Shaping a minibinder against a DUF393 protein

The starting design was an 89-residue minibinder that laid two helices against a largely hydrophobic face of its target, a DUF393 domain-containing protein from a Flavobacteriaceae bacterium.

Target: MRFLIYDDECDFCCSIVRKLTSLSSKSGITYIPLKSPKGEELRNYYNLQNVNSVIYLDGKDNIYIKAIAVLNVFRIMKFPYNLIYLFKIFPVSVLNFIYDFIAKNRMKIK

Starting design: LREFILRLKKLFKKAMKEYYKQLIKKIRKEAKKKIKEVKKKLKGKKAKKEIKKIRKEAKKKIKLAKKRYKFDMKQMEFFFALLLRYADQ

Computed backbone of the complex, before any changes:
Amino acid sequence: MRFLIYDDECDFCCSIVRKLTSLSSKSGITYIPLKSPKGEELRNYYNLQNVNSVIYLDGKDNIYIKAIAVLNVFRIMKFPYNLIYLFKIFPVSVLNFIYDFIAKNRMKIK
Amino acid sequence: LREFILRLKKLFKKAMKEYYKQLIKKIRKEAKKKIKEVKKKLKGKKAKKEIKKIRKEAKKKIKLAKKRYKFDMKQMEFFFALLLRYADQ
């Protein structure tokens, strides 16, 4: 079962979840707020208690965080949205910096 | 969809510019630290030779970072142009 654990206080993260929901009602992804009881249960199970970013669990024992989580969720979307996965060509350090930068700006859009 | 992609592009571009700005600052800071260490341990010609080497290496790293920045910005423009083309479908 696929889970996307997202920060419901992050405008960027919420915007992504809203877009994903509108793109595919049948993607099989269960969206879990990070600070929900279920979100904390999953984070404890996978030893991700200190991870305060988006987490994607693909149902195949793969765990993705931050920018890579976002890219892997879009990978399974239909054309043309799966083209977002092409951004994987950028170095992970650059992608995660951009993720963190965008996530910081969301704190002002409450 | 188009407006979301345009907003994302603006933030992505700003963040990438900041990433490379901070990278170049880090390179300069590390070089300055190394030069300070050399001045504590060496004197005269040996110190001058080692400092020149440190500055040459830092200049090379900064040139590479600027080249990477230009490449990454060009690739970003291409990918967002592609996304926007299909956003109208």

In binder helix 1, F12, A15, M16 and Y19 covered the target's stretch from F87 to F101, with Y19 hydrogen-bonded to target S93. In helix 2, F79, L83 and Y86 lay along target residues 79 to 90. All structures and outcomes here were computed, and no affinity was measured. Every swap was in the binder, and each mutant was compared with its parent, the best design up to that point.

1. The swaps E18D and F79M were computed to be neutral, so the parent stayed. The shorter D18 still met target F97. Methionine kept the ring's contacts with target L86, F87 and I89 but missed F90, suggesting some latitude at position 79.

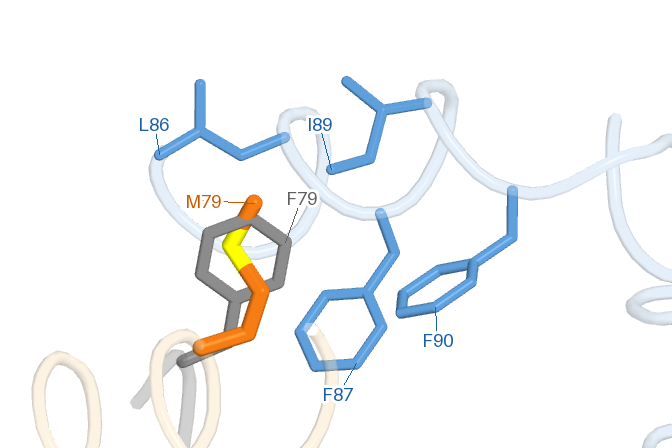
F79M beside target L86, F87, I89 and F90, with the old side chain gray, the new one orange and target residues blue. These views use one predicted model apiece and draw its polar contacts as dashes; the description keeps to bonds found in a majority of the models.

2. L11Q, M16Y, R68Y and L83V were together disfavored by the calculation and dropped. Q11 added a hydrogen bond to target N105, but Y16 traded target F90 for V94, and Y68 found no lasting partner. The smaller V83 lost target I84 and F87, and binder Y19 lost its bond to S93. Thinner hydrophobic coverage may have contributed.

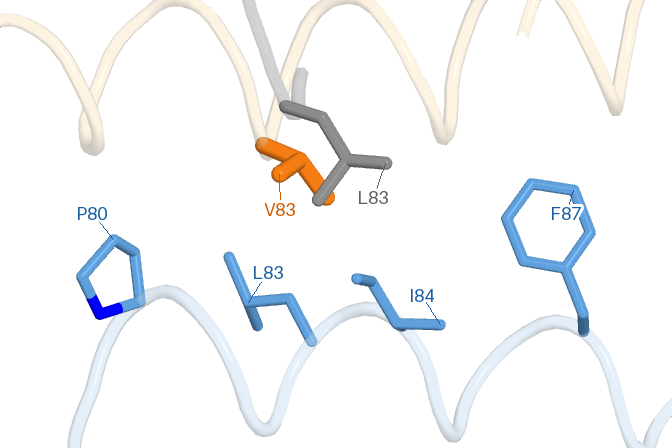
L83V with target P80, L83, I84 and F87.

3. A15G with A87I was favored by the calculation and became the parent. Alanine 15 had rested against target I98 and F101, which glycine only grazed. Isoleucine 87 reached target Y81, where alanine had made no stable contact, and binder F12 gained target L95. The added nonpolar contact plausibly helped, though the swaps were not separated.

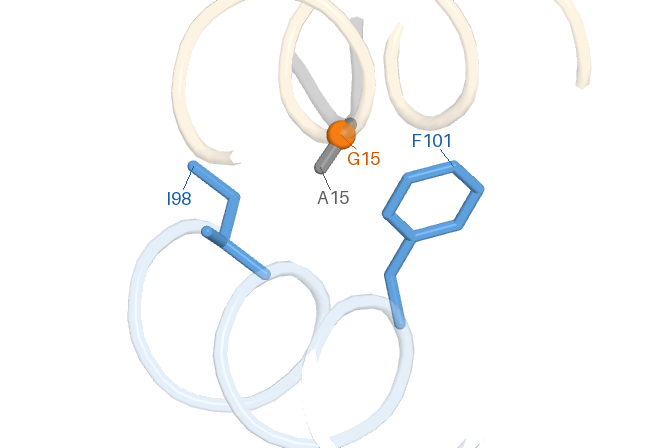
A15G with target I98 and F101.

4. E18L and D72L were computed to be favorable and were carried forward. Leucine 18 kept glutamate's neighbors, target F97 and F101, while leucine 72 kept target F90 and added P91. Both replaced a carboxylate with hydrocarbon beside aromatic rings, which probably suited this surface because charges are costly to shield from water.

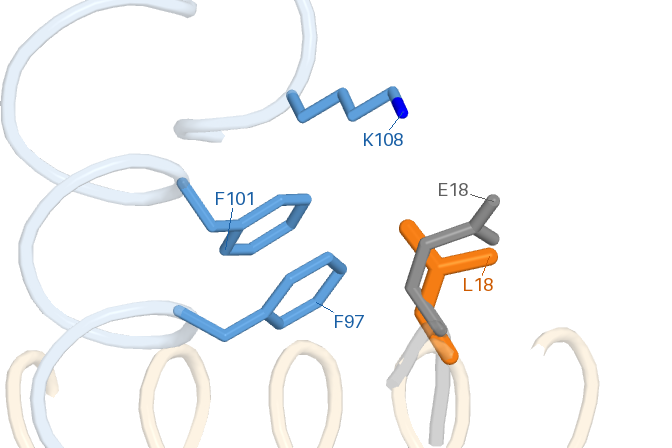
E18L with target F97, F101 and K108.

5. The calculation was indifferent to L11Q with Y86G, and the parent remained. Glutamine stayed against target I102, exchanged I109 for M107 and hydrogen-bonded to N105. Glycine 86 largely gave up tyrosine's contact with target F79 and P80. Either both changes mattered little or they canceled.

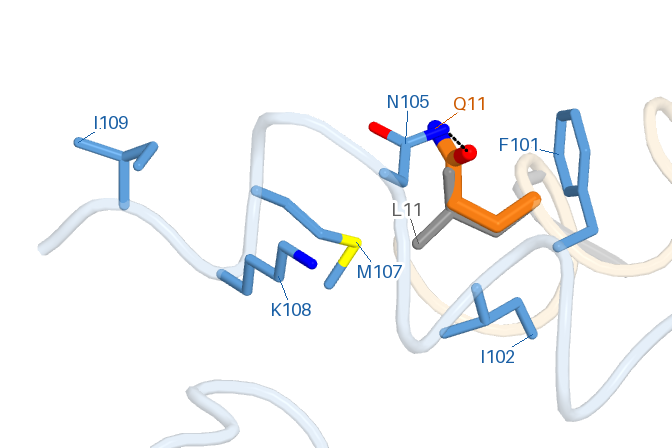
L11Q with target F101, I102, N105, M107, K108 and I109.

6. G15L with Y19I was strongly disfavored and discarded. No reliable placement emerged, so new contacts could not be read. In the parent, G15 lay close to target F97, I98 and F101, where leucine may not have fitted. Isoleucine 19 also removed the ring that had covered target V94 and F97.

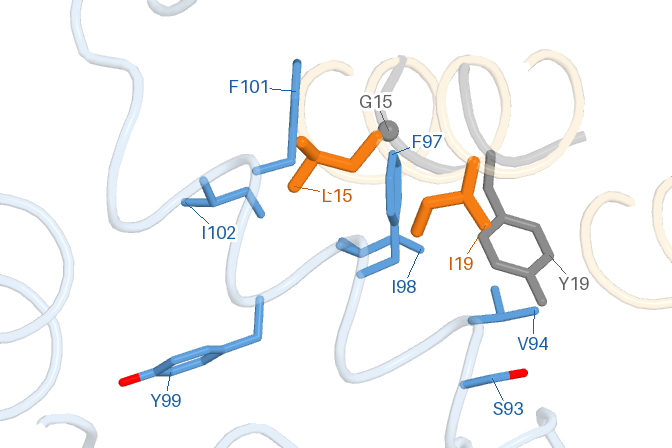
Y19I and G15L, laid onto the parent's pose, with target S93, V94, F97, I98, Y99, F101 and I102.

7. K14E and K41E were computed to make no real difference and were not kept. Glutamate 14 touched target F101 as lysine had, and position 41 stayed clear of the target. The contact at 14 probably depended on the side chain's carbon stem more than its charge.

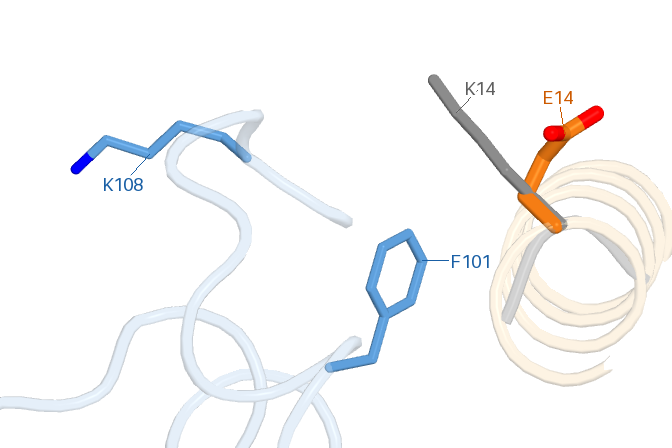
K14E with target F101 and K108.

8. L11N, G15A, Q22L and F79Y came out level with the parent, which stayed. Asparagine 11 kept target I102 but lost I109, alanine 15 settled against I98 and F101, and leucine 22 met F97 as glutamine had. Tyrosine 79 preserved phenylalanine's contacts with target L86, F87, I89 and F90.

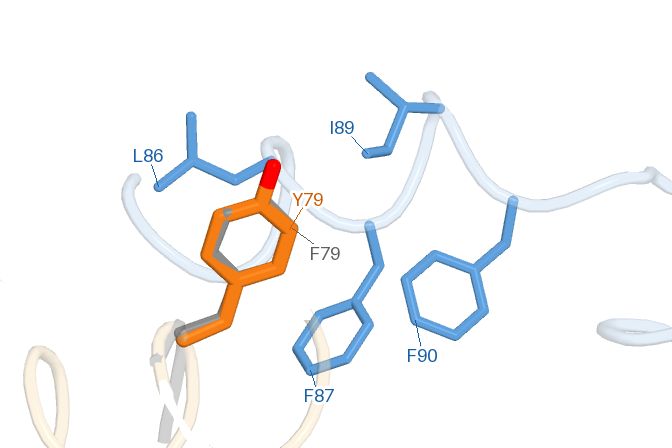
F79Y with target L86, F87, I89 and F90.

9. Y19F with F79Q was neither favored nor disfavored, leaving the parent in place. Phenylalanine 19 still covered target S93, V94 and F97 without the hydrogen bond, suggesting that the ring mattered more than the hydroxyl. Glutamine 79 lost target I89 and F90 but hydrogen-bonded to the backbone of L86 and F87, perhaps in compensation.

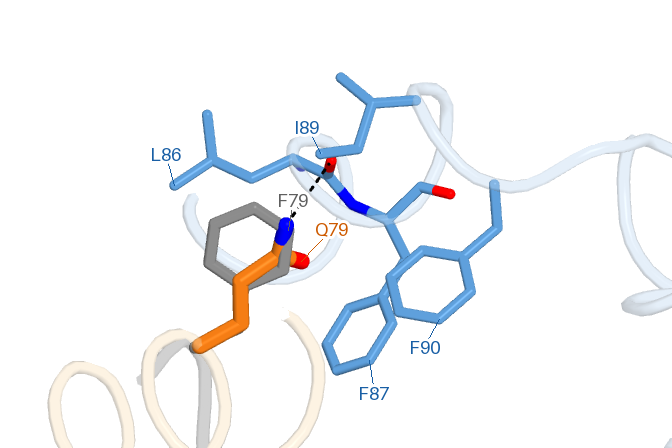
F79Q with target L86, F87, I89 and F90.

10. M76E and Y86G were computed to be neutral and were set aside. Glutamate retained methionine's contact with target F90, while glycine again only brushed target F79 and P80. This second tolerated removal suggested that binder Y86 contributed little.

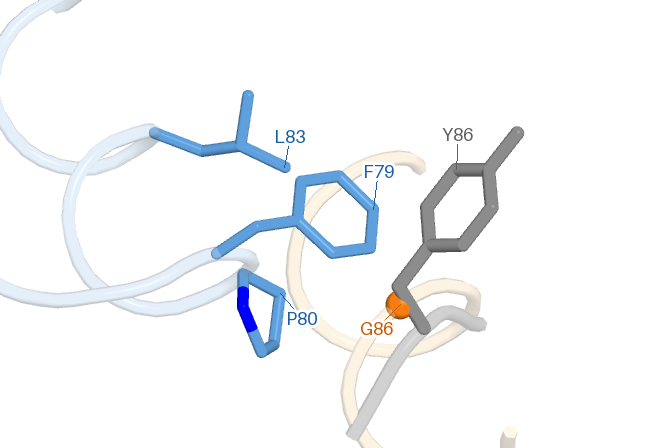
Y86G with target F79, P80 and L83.

11. F12G with K14M was computed to be very unfavorable and was rejected. The binder could no longer be placed with confidence. Its F12 had nestled among target F87, F90, L95 and I98, whereas K14 had touched only F101. Since position 14 had tolerated glutamate, removing the ring was the likelier cause.

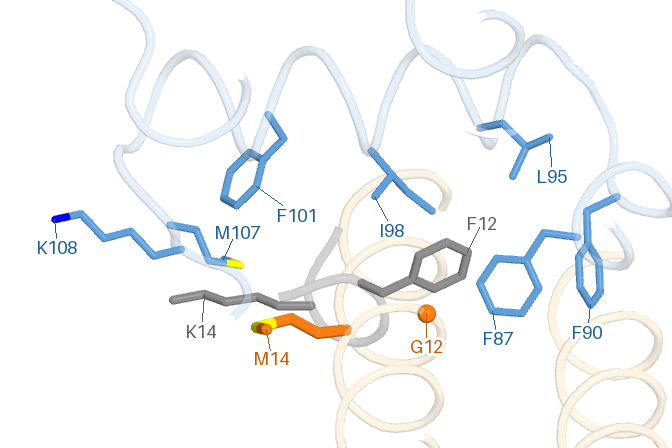
F12G and K14M with target F87, F90, L95, I98, F101, M107 and K108.

12. The calculation disfavored K14E with Y19R, so the parent stood. Glutamate 14 still met target F101. Arginine reached target V94 and F97 but lost S93, and binder M16, Y20 and L72 also shed contacts. K14E had been tolerated in mutant 7, which implicated arginine, probably a poor substitute for a neutral ring on this nonpolar patch.

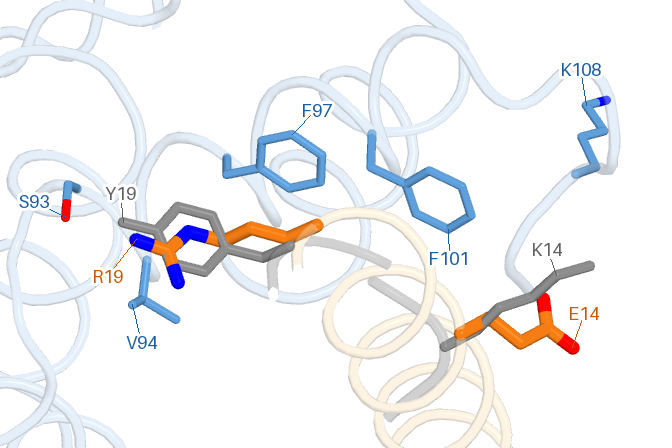
Y19R and K14E with target S93, V94, F97, F101 and K108.

13. G15A with K41E left the computed standing unchanged and was not adopted. Alanine regained contact with target I98 and F101, binder F12 lost target L95, and position 41 remained outside the interface. Glycine and alanine thus seemed interchangeable, pointing to A87I as the more probable source of the gain in mutant 3.

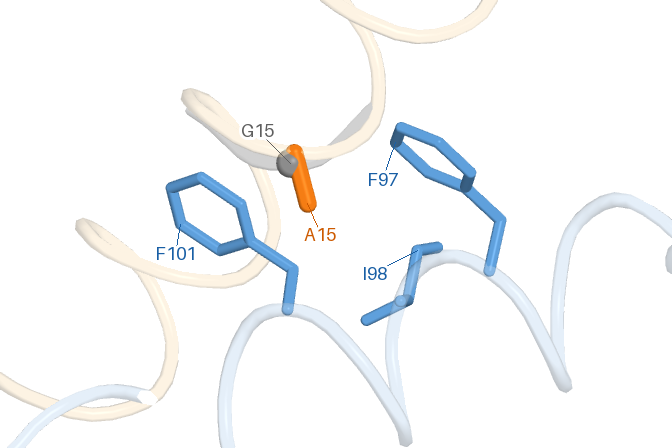
G15A with target F97, I98 and F101.

14. L1D, L11Q, F79Y and L83I were computed to be favorable and formed the new parent. Aspartate 1 kept leucine's contact with target Y81, adding a hydrogen bond to it and a salt bridge to target K19. Q11 bonded to target N105, Y79 kept the old ring's neighbors, and I83 touched target L83 as well as I84. Because L11Q and F79Y had appeared in neutral mutants, L1D and L83I were the likelier contributors, though neither was isolated.

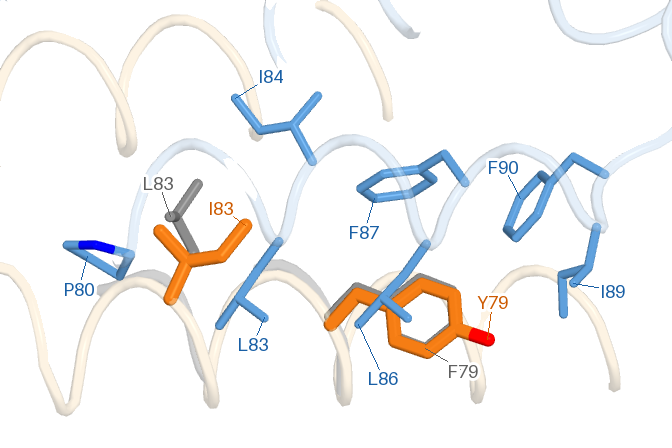
F79Y and L83I with target P80, L83, I84, L86, F87, I89 and F90.

15. F4Y, F12W, L18W and L72W were disfavored by the calculation and not retained. Tyrosine 4 hydrogen-bonded to target S15 and touched I109 but left I16 and F74. The tryptophans kept their predecessors' partners, and W72 added target I89. Binder I5, Y20 and Q22 lost contacts, however, so the extra bulk may have disturbed the fit.

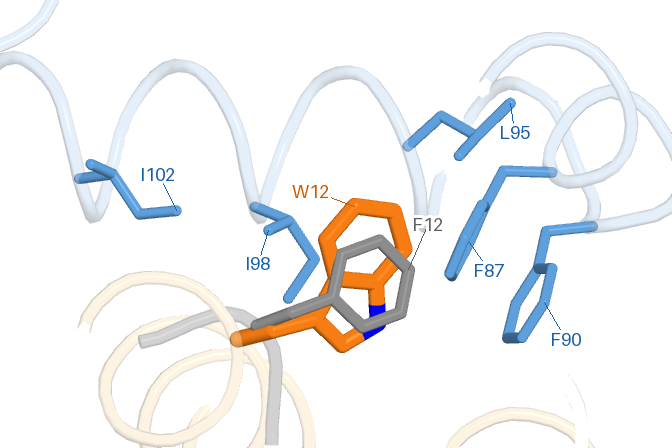
F12W with target F87, F90, L95, I98 and I102.

16. R7E with Q75Y was computed to be unfavorable, and the parent was kept. Glutamate 7 newly touched target M107. Tyrosine 75 extended glutamine's contact with target F90 to L86, F87 and I89, and bonded to the L86 backbone. Meanwhile binder Y79 lost target I89 and F90, and L72 lost P91, so the new ring may have displaced useful neighbors.

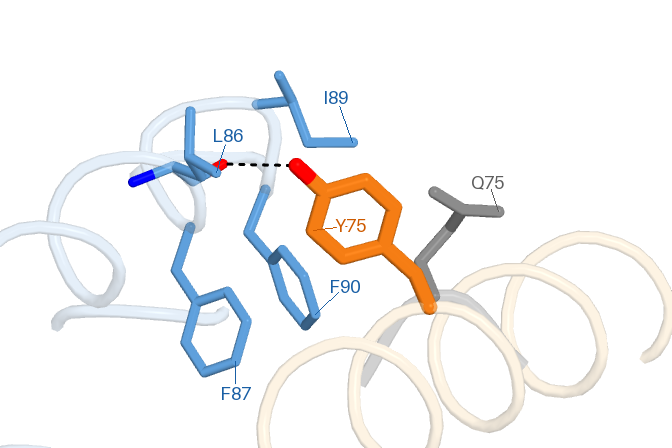
Q75Y with target L86, F87, I89 and F90.

17. F4E, G15M, L18Y and Y19Q were heavily disfavored and discarded. The binder shifted on the target. Glutamate 4 left target I16, K19 and F74 for M107, methionine 15 met V94 and F97, and tyrosine 18 had no stable partner. Glutamine 19 lost target S93 and F97. As in mutant 6, a larger residue 15 came with loss of the ring at 19, so their effects could not be separated.

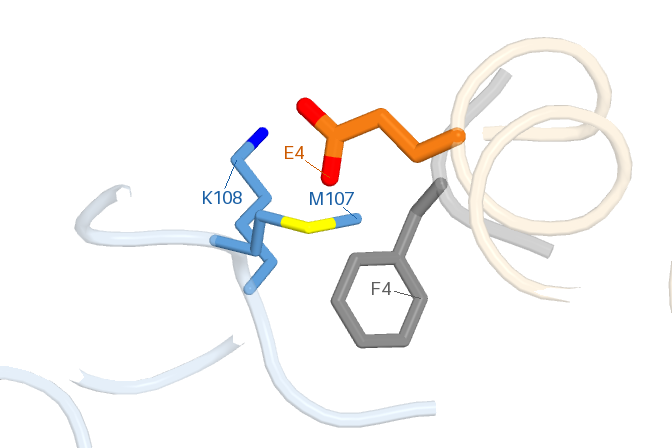
F4E, with the parent laid onto the new pose, beside target M107 and K108.

Mutant 14 was the best design overall. It carried L1D, L11Q, A15G, E18L, D72L, F79Y, L83I and A87I, was strongly favored over the start, and had a confidently predicted interface.

Final design: DREFILRLKKQFKKGMKLYYKQLIKKIRKEAKKKIKEVKKKLKGKKAKKEIKKIRKEAKKKIKLAKKRYKFLMKQMEFYFALILRYIDQ

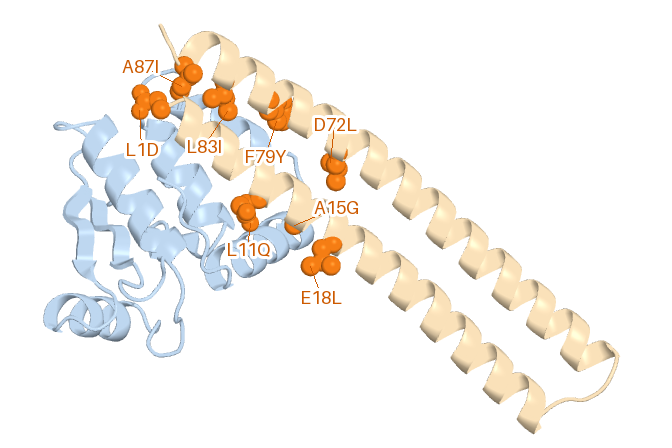
The final complex, with the target pale blue, the binder pale orange and side chains that differ from the start as orange spheres.

The predictions favored a closely fitted hydrophobic center: phenylalanine at binder position 12 among target F87, F90, L95 and I98, tyrosine or phenylalanine at 19 over V94 and F97, and glycine or alanine at 15. Around it, the favored mutants placed leucine at 18 against target F97 and F101, leucine at 72 against F90 and P91, and isoleucines at 83 and 87 along target P80 to I84. Polar groups fitted at the rim, with binder D1 meeting target K19 and Y81, and Q11 meeting N105. Binder positions 14, 79 and 86 appeared permissive.

With the caution that swaps were tested in groups, the calculations argued against removing the rings at binder positions 12 and 19, going beyond alanine at 15, placing a charge at 4 or 19, and crowding the interface with tryptophans or a tyrosine at 75.